The target is a MarR family winged helix-turn-helix transcriptional regulator from Bacillota: MKNTKLTEKEFNIWTEWKRTCDDVFALVINETLPLTGLSAGDFGVLDRLIKEKSHKMRQIELSDSMGWSKSRLSHHLTRMEKRNLITREPILGGIMIVLTEEGKTQITNAQPIMADAIKKYFLDYLTEDDYKAIERLADILPKFDFRK

The starting design is a minibinder of 74 residues: SEDDELDREAEEIARQLFAKYGPHLAGFPLTDDIAADLVDDFLPHLGPEAEPRMFDPEFERRAIAYLRALLARR

Co-folded model of the target and the binder:
């Protein structure tokens, strides 16, 4: 039986990367959730929809953009629909997710609050070289494929 | 048993959520929908094999109940 091992340095990079990402995300959500009433998933869906000129996206495009399985997104959208934040419209070849007026109001109020928190806990710490490194890693690292 | 395993997993996720979010949620009226979103958002951090738990209503109910208990004990 072959036992693959990490060096101490490799283990530290792995564990610190995961911990840092988790901590930054938690700090942002901890500050914003009480102010907005939106979960991270709520914000992620609404922010993508409002940024589309039409204020709607195909469900598969939204799933790909968020890095979520179709099942996870559909489950979350069901809760959002009950709160009248989005609607789902059947279309040829799929489902269109459409921003409601209530959803528009909620995301418009939330965007500056979320932006301040993201800057405070993440972006304000970055140099330009850090931005380039993050963009490169996002480009070269593998992505989970939910279509299998 | 499967019931004991379900309960143990629900308690564990609640403890991890409380460690990460608990101090900042004090006084916030945590609705069941928001609590379910927190559970669902956290499950993938445990690995992709944990994701099916978000479709198990009994798991979510127990996880939310444990989380509320932790928030109340402060």
């Amino acid at each position: 039986m072959k036992n693959t091992k990490l060096t101490e340095k490799e283990f530290n990079i792995w564990t610190e990367w995961k911990r840092t990402c988790d901590d930054v995300f938690a700090l942002v959500i901890n500050e914003t959730l009480p102010l907005t009433g939106l979960s991270a998933g709520d914000f992620g869906v609404l922010d993508r929809l409002i940024k589309e000129k039409s204020h709607k996206m195909r469900q598969i495009e939204l799933s790909d953009s968020m890095g979520w399985s179709k099942s996870r997104l559909s489950h979350h959208l069901t809760r959002m629909e009950k709160r009248n934040l989005i609607t789902r419209e059947p279309i040829l070849g799929g489902i269109m997710i459409v921003l409601t007026e209530e959803g528009k109001t909620q995301i418009t109020n939330a965007q500056p609050i979320m932006a301040d928190a993201i800057k405070k806990y993440f972006l304000d710490y970055l140099t330009e070289d850090d931005y380039k490194a993050i963009e490169r890693l996002a480009d070269i690292l593998p992505k989970f494929d939910f279509r299998k | 048993s499967e019931d004991d395993e379900l309960d143990r997993e629900a308690e564990e996720i609640a403890r991890q959520l409380f460690a990460k979010y608990g101090p900042h949620l004090a006084g916030f009226p945590l609705t069941d929908d928001i609590a379910a979103d927190l559970v669902d958002d956290f499950l993938p951090h445990l690995g992709p094999e944990a994701e099916p738990r978000m479709f198990d209503p009994e798991f979510e109910r127990r996880a939310i109940a444990y989380l509320r208990a932790l928030l109340a004990r402060r």

The site is mostly helical. On one side, the target's Ala26, Ile29, Leu33 and Pro34 offer a nonpolar surface around Asn30, met largely by the binder's first two helices. On the other, the target's Arg72, Arg79 and Arg83 form a basic patch with His75 and His76, facing aspartates on binder helix 2. All structures and outcomes here are computed, not measured.

Can you tell me if changing aspartate 37 to alanine and phenylalanine 55 to methionine compromises binding?

Result: Yes, predicted binding is compromised. Binder Asp37 hydrogen-bonds to target Ser39 and His76 and forms salt bridges with Arg79 and Arg83, which alanine cannot do. Binder Phe55 rests against target Ser71 and His75. The mutant cannot be placed reliably, and either change could be responsible.

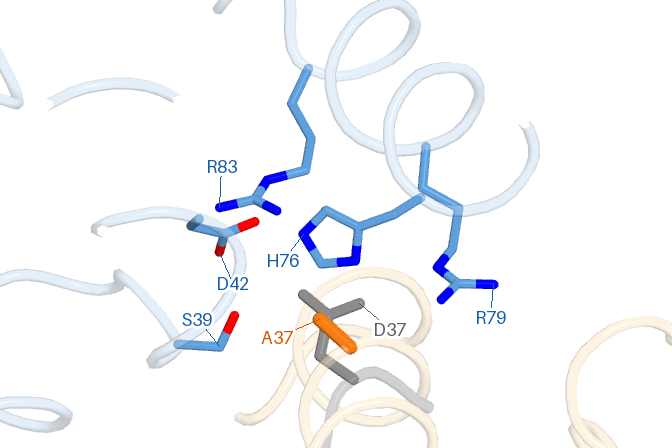
Aspartate 37 to alanine, with the old side chain gray, the new one orange, and target residues including Ser39, His76 and Arg79 blue. These views use one predicted model apiece and draw its polar contacts as dashes; some don't hold up in repeat predictions, and the text doesn't count them.

True or false: with lysine 20 to glutamate, aspartate 33 to glutamate and leucine 38 to tyrosine, the binder no longer binds as well as the starting design?

Result: True, it is predicted to bind far less well, and its position becomes uncertain. Binder Lys20 and Leu38 normally touch target Ala26 and Leu33, respectively, while binder Asp33 only grazes the basic patch. The reversed charge or the bulky tyrosine may fit poorly.

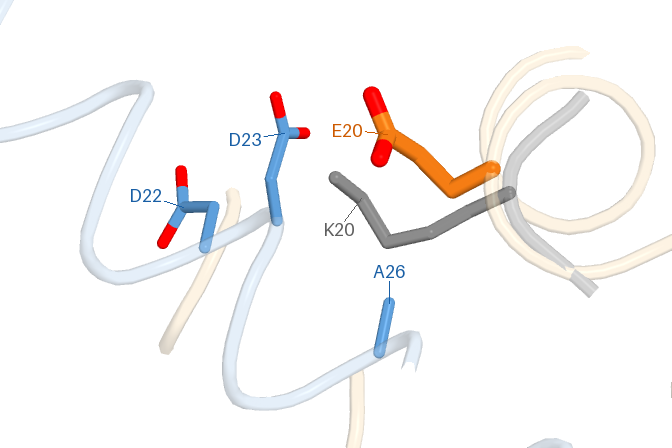
Lysine 20 to glutamate, laid onto the earlier design's pose, near target Asp22, Asp23 and Ala26.

Does the mutant with glutamate 2 to aspartate, histidine 24 to asparagine and phenylalanine 28 to tyrosine bind less well than the starting design?

Result: No, it is predicted to bind better, and all three changes carry forward. Binder Asn24 keeps histidine's contact with target Asn30 and adds a hydrogen bond to its backbone. Binder Tyr28 retains target Pro34 but gives up Leu33, and position 2 makes no lasting contact. The new hydrogen bond is a plausible cause, though it is not tested alone.

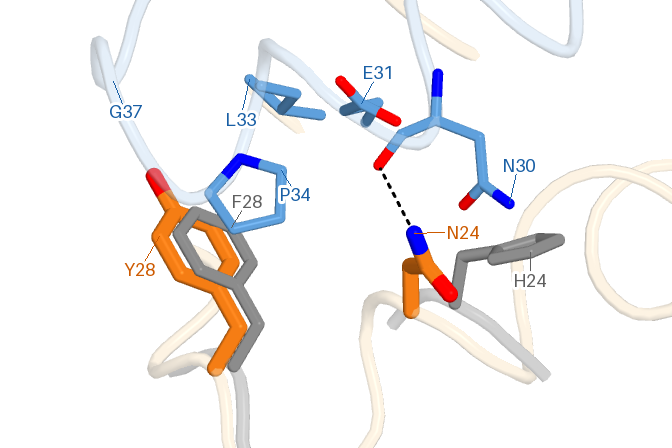
Phenylalanine 28 to tyrosine and histidine 24 to asparagine, near target Asn30, Leu33 and Pro34.

What's the binding outcome of asparagine 24 to lysine, aspartate 37 to tyrosine and glutamate 60 to glycine?

Result: A large predicted reduction, with no dependable model of the complex. The mutant replaces both the asparagine bonded to target Asn30 and an aspartate paired with target Arg79. Binder Glu60 hardly reaches the target, but glycine could loosen helix 4.

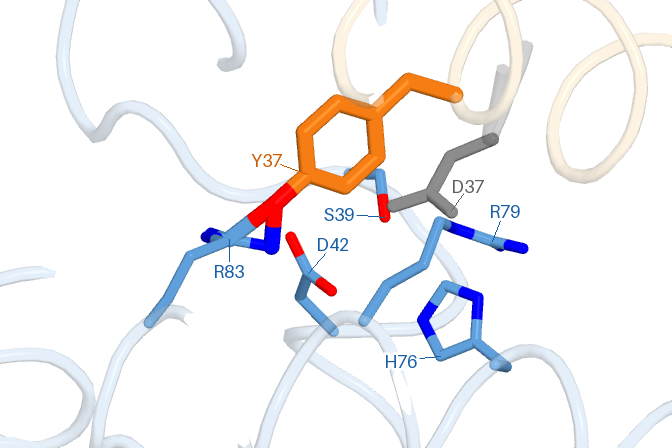
Aspartate 37 to tyrosine, near target Ser39, His76 and Arg79.

With histidine 45 to arginine, does the binder become less sticky toward the target?

Result: No, it is predicted to be about equally sticky, and the change is not kept. On helix 2, histidine's hydrogen bond to target Asp22 becomes a salt bridge, and the arginine also leans on target Phe25. These contacts look favorable but bring no clear gain.

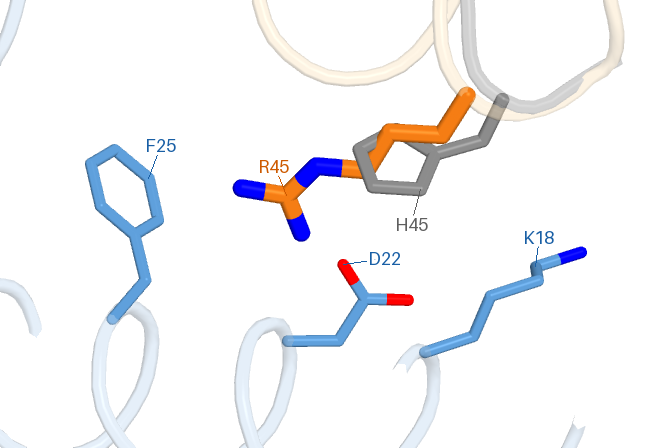
Histidine 45 to arginine, near target Lys18, Asp22 and Phe25.

Can you tell me if changing tyrosine 21 to alanine, isoleucine 34 to leucine and phenylalanine 55 to methionine compromises binding?

Result: Yes, modelled binding is weaker. Binder Tyr21 spans target Ala26, Ile29 and Asn30, whereas alanine reaches only Asn30. The other two positions keep their partners, which points toward the lost tyrosine ring. Binder Asp41 also trades its salt bridge with target Arg72 for hydrogen bonds to the backbone of target Ala40 and Gly41.

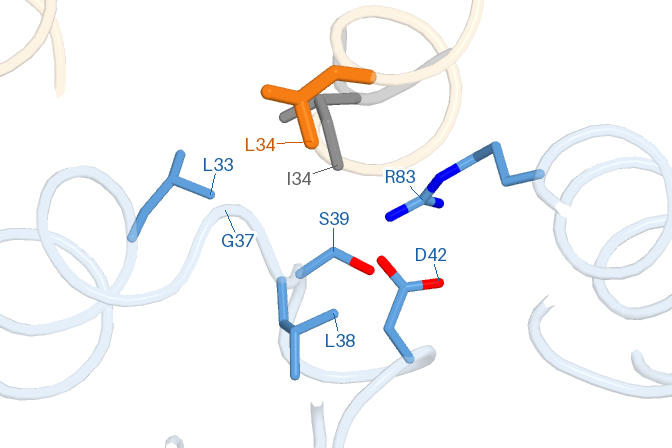
Isoleucine 34 to leucine, near target Leu33, Gly37 and Ser39.

True or false: with asparagine 24 to serine, aspartate 40 to asparagine and glutamate 51 to alanine, the binder no longer binds as well as the best design so far?

Result: True, predicted binding is far weaker, and no clear bound arrangement emerges. Three polar links are at stake: binder Asn24 to target Asn30, binder Asp40 to target Arg79, and binder Glu51 to target Ser69. Their shares of the loss cannot be separated.

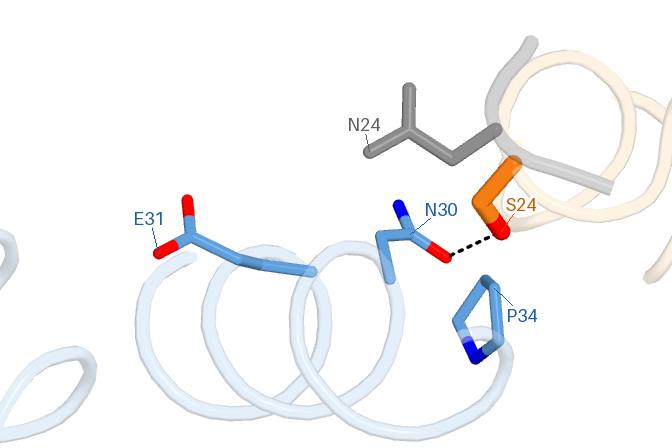
Asparagine 24 to serine, near target Asn30, Glu31 and Pro34.

Does the mutant with tyrosine 21 to lysine, aspartate 33 to phenylalanine and glutamate 51 to tyrosine bind less well than the best design so far?

Result: Yes, far less well in the prediction, which leaves its placement unresolved. The binder loses its ring against target Ala26 and Ile29, an acid beside target Arg79 and Arg83, and the glutamate bonded to target Ser69. Less negative charge may suit the basic patch poorly.

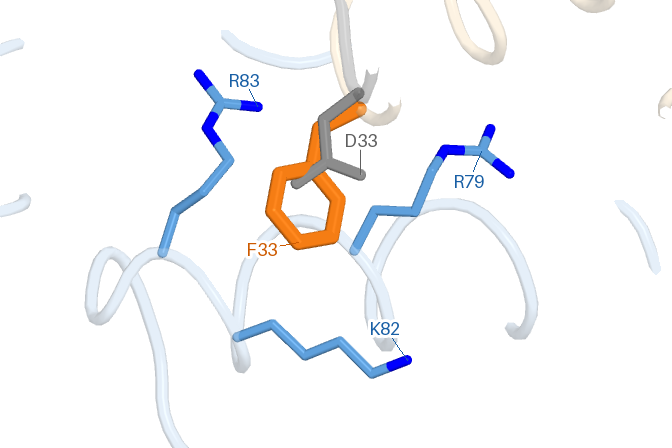
Aspartate 33 to phenylalanine, near target Arg79, Lys82 and Arg83.

What's the binding outcome of alanine 36 to phenylalanine?

Result: A large reduction in predicted binding. Binder Ala36, on helix 2, sits against target Arg79. The mutant has no trustworthy bound structure, but a likely explanation is that the ring crowds an arginine that the neighboring binder aspartates pair with.

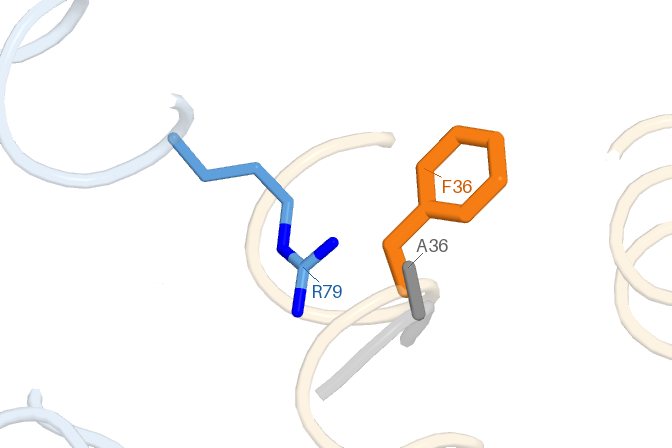
Alanine 36 to phenylalanine, beside target Arg79.

With proline 44 to alanine, does the binder become less sticky toward the target?

Result: No, it is predicted to become much stickier, and the change carries forward. Both residues only brush target Arg72, though binder Pro48 gains a contact with target Phe144. Proline lacks the backbone hydrogen used in helical bonding, so alanine may let helix 2 and the start of helix 3 settle more favorably.

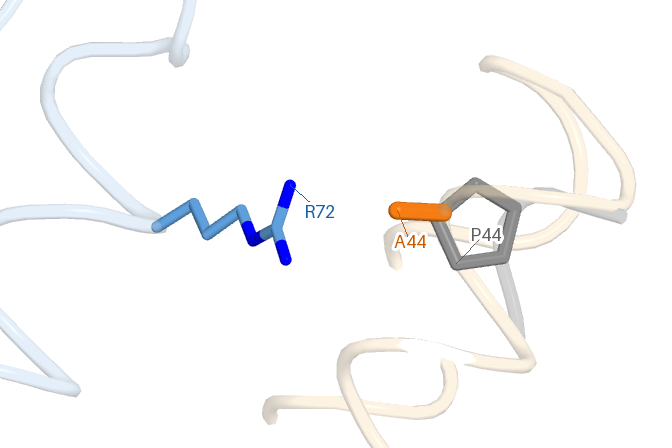
Proline 44 to alanine, beside target Arg72.

Can you tell me if changing aspartate 40 to asparagine, aspartate 41 to glycine and glutamate 51 to glutamine compromises binding?

Result: Yes, predicted binding is severely compromised, with no reliable fit to the target. Neutral residues cannot keep the salt bridges from binder Asp40 to target Arg79 and binder Asp41 to target Arg72. Glycine may also weaken helix 2, and glutamine may alter the bond to target Ser69.

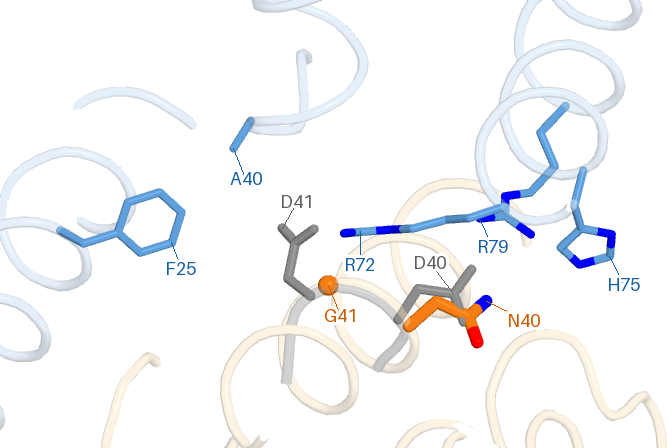
Aspartate 41 to glycine and aspartate 40 to asparagine, laid onto the earlier design's pose, near target Arg72, His75 and Arg79.

True or false: with threonine 31 to serine and phenylalanine 42 to glutamate, the binder no longer binds as well as the best design so far?

Result: False; it is now predicted to bind better, and both changes are kept. Neither binder position, 31 in a loop or 42 in helix 2, touches the target consistently before or after, so the contacts do not explain the gain.

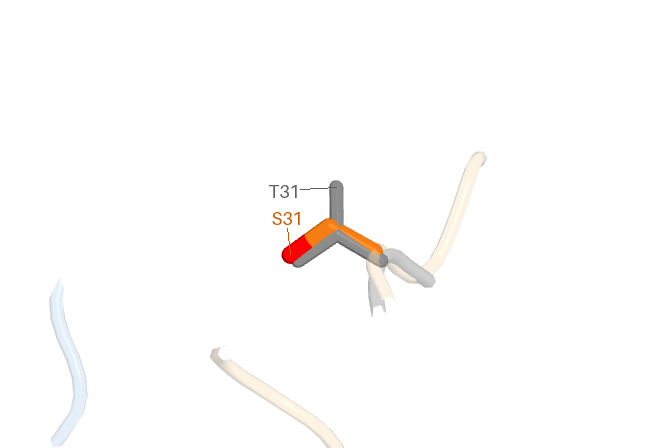
Threonine 31 to serine, with no target residue close enough to draw.

Does the mutant with proline 23 to glutamate, histidine 45 to arginine and arginine 74 to alanine bind less well than the best design so far?

Result: No, it is predicted to bind better, and all three changes carry forward. Binder Arg45 replaces a hydrogen bond to target Asp22 with packing and a salt bridge, despite lying near the positive target Lys18. Binder positions 23 and 74 make no lasting contact. Arg45 alone makes little difference in the earlier mutant, so the gain may come from removing a proline from helix 1, from the changed charge, or from the combination.

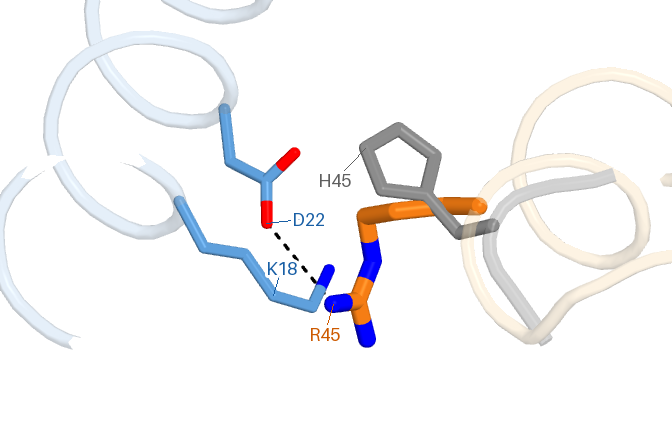
Histidine 45 to arginine, near target Lys18 and Asp22.

What's the binding outcome of leucine 38 to phenylalanine, aspartate 41 to asparagine and alanine 44 to valine?

Result: A large predicted reduction. Binder Phe38 reaches target Ile29 as well as Leu33, and binder Val44 meets target Arg72, but position 41's salt bridge to that arginine becomes a hydrogen bond. Binder Lys20 also leaves target Ala26, and binder Asn24 loses its bond to the target backbone. The added bulk may shift the interface.

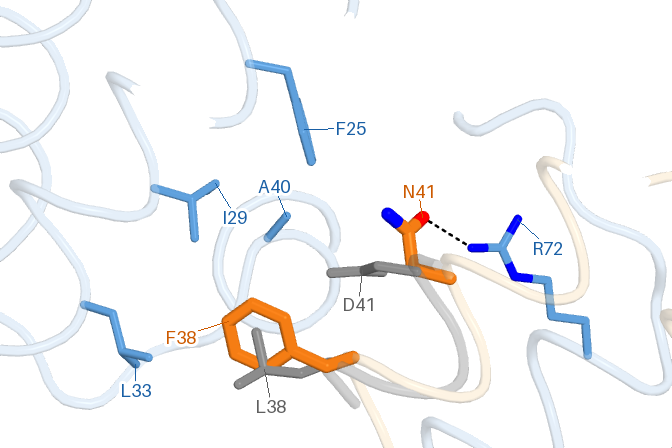
Aspartate 41 to asparagine and leucine 38 to phenylalanine, near target Ile29, Leu33 and Arg72.

With tyrosine 28 to asparagine, isoleucine 34 to leucine and glutamate 51 to histidine, does the binder become less sticky?

Result: Yes, it is predicted to be much less sticky. Binder Asn28 loses the ring's contact with target Pro34, and binder His51 lies against target Phe146 instead of bonding to Ser69. Binder Leu34 keeps target Leu33 and adds Ser39, so the other two changes seem likelier causes.

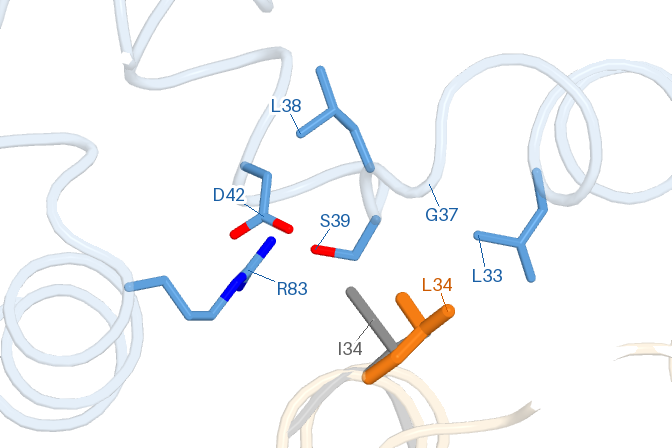
Isoleucine 34 to leucine, near target Leu33, Ser39 and Arg83.

Can you tell me if changing alanine 44 to leucine and arginine 45 to lysine compromises binding?

Result: Yes, computed binding falls sharply. Binder Lys45 keeps the positive charge but scarcely reaches target Asp22, and the salt bridge disappears. Binder Leu44 now presses on target Arg72 while binder Phe55 loses contact with it, which suggests crowding.

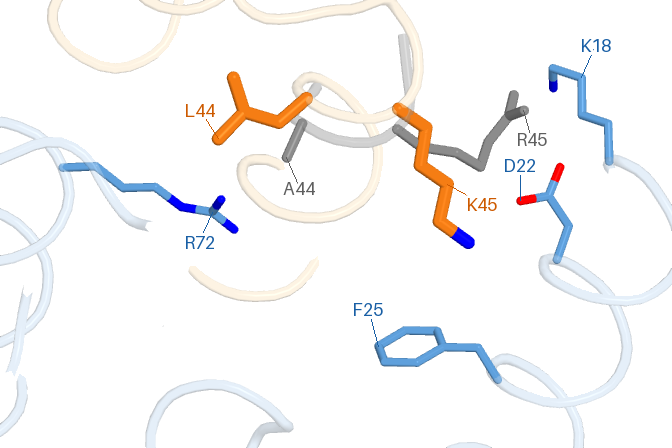
Arginine 45 to lysine and alanine 44 to leucine, near target Asp22 and Arg72.

True or false: with aspartate 40 to glutamine, glutamate 51 to aspartate and methionine 54 to serine, the binder no longer binds as well as the best design so far?

Result: True, it is expected to bind far less well. Binder Gln40 loses the salt bridge to target Arg79, and binder Asp51 appears too short to reach target Ser69. Binder Ser54 keeps neither methionine's packing against target Arg72 nor its backbone hydrogen bond to His75. Any of these losses could contribute.

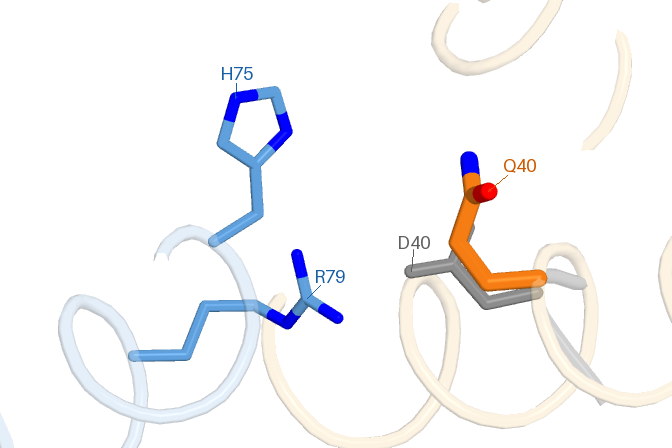
Aspartate 40 to glutamine, near target His75 and Arg79.

Does the leucine 38 to arginine mutant bind less well than the best design so far?

Result: Yes, it is predicted to bind far less well. Leucine nestles against target Leu33, whereas arginine only skims Ile29 and Leu33, and binder Asn24 loses its bond to the backbone of target Asn30. A charged side chain probably suits this nonpolar patch poorly.

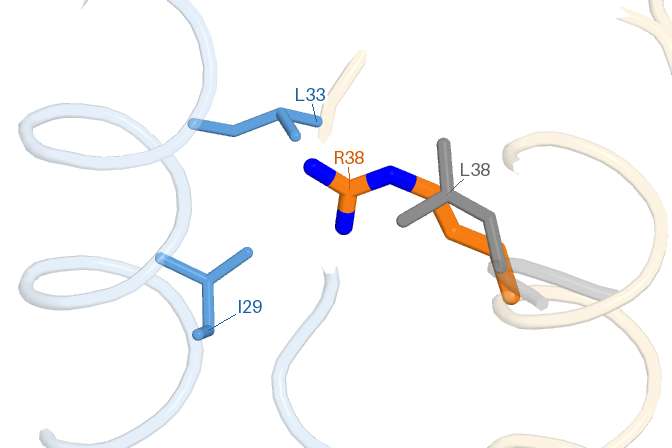
Leucine 38 to arginine, near target Ile29 and Leu33.

Which design is best overall?

It carries Asp2, Glu23, Asn24, Tyr28, Ser31, Glu42, Ala44, Arg45 and Ala74, has a confidently modelled interface, and is predicted to bind far better than the start: SDDDELDREAEEIARQLFAKYGENLAGYPLSDDIAADLVDDELARLGPEAEPRMFDPEFERRAIAYLRALLARA

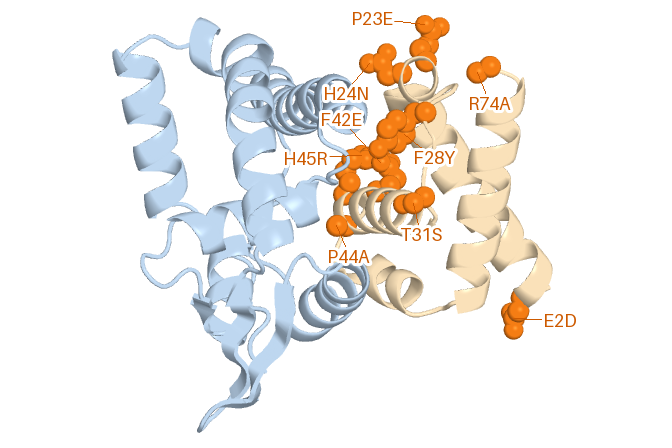
The final complex, with the target pale blue, the binder pale orange, and side chains that differ from the start as orange spheres.

What does this target want from a binder?

The predictions favor an acidic face on helix 2. Binder Asp37 and Asp40 pair with target Arg79, and binder Asp41 with target Arg72. Beside these acids they favor small alanines at binder positions 36 and 44. Against the nonpolar surface from target Ala26 to Pro34, they favor rings at binder positions 21 and 28 and aliphatic side chains at 34 and 38.

Around this core, the favored design has Asn24 bonding to the backbone of target Asn30, Glu51 reaching target Ser69, and Met54 and Phe55 covering target Arg72 and His75. Histidine or arginine at binder position 45 can engage target Asp22.

The clearest things to avoid, each isolated by a single change, are phenylalanine at binder position 36, arginine at 38 and proline at 44. Mutants that remove the interface acids also consistently fare worse in the predictions, though always with several changes made together.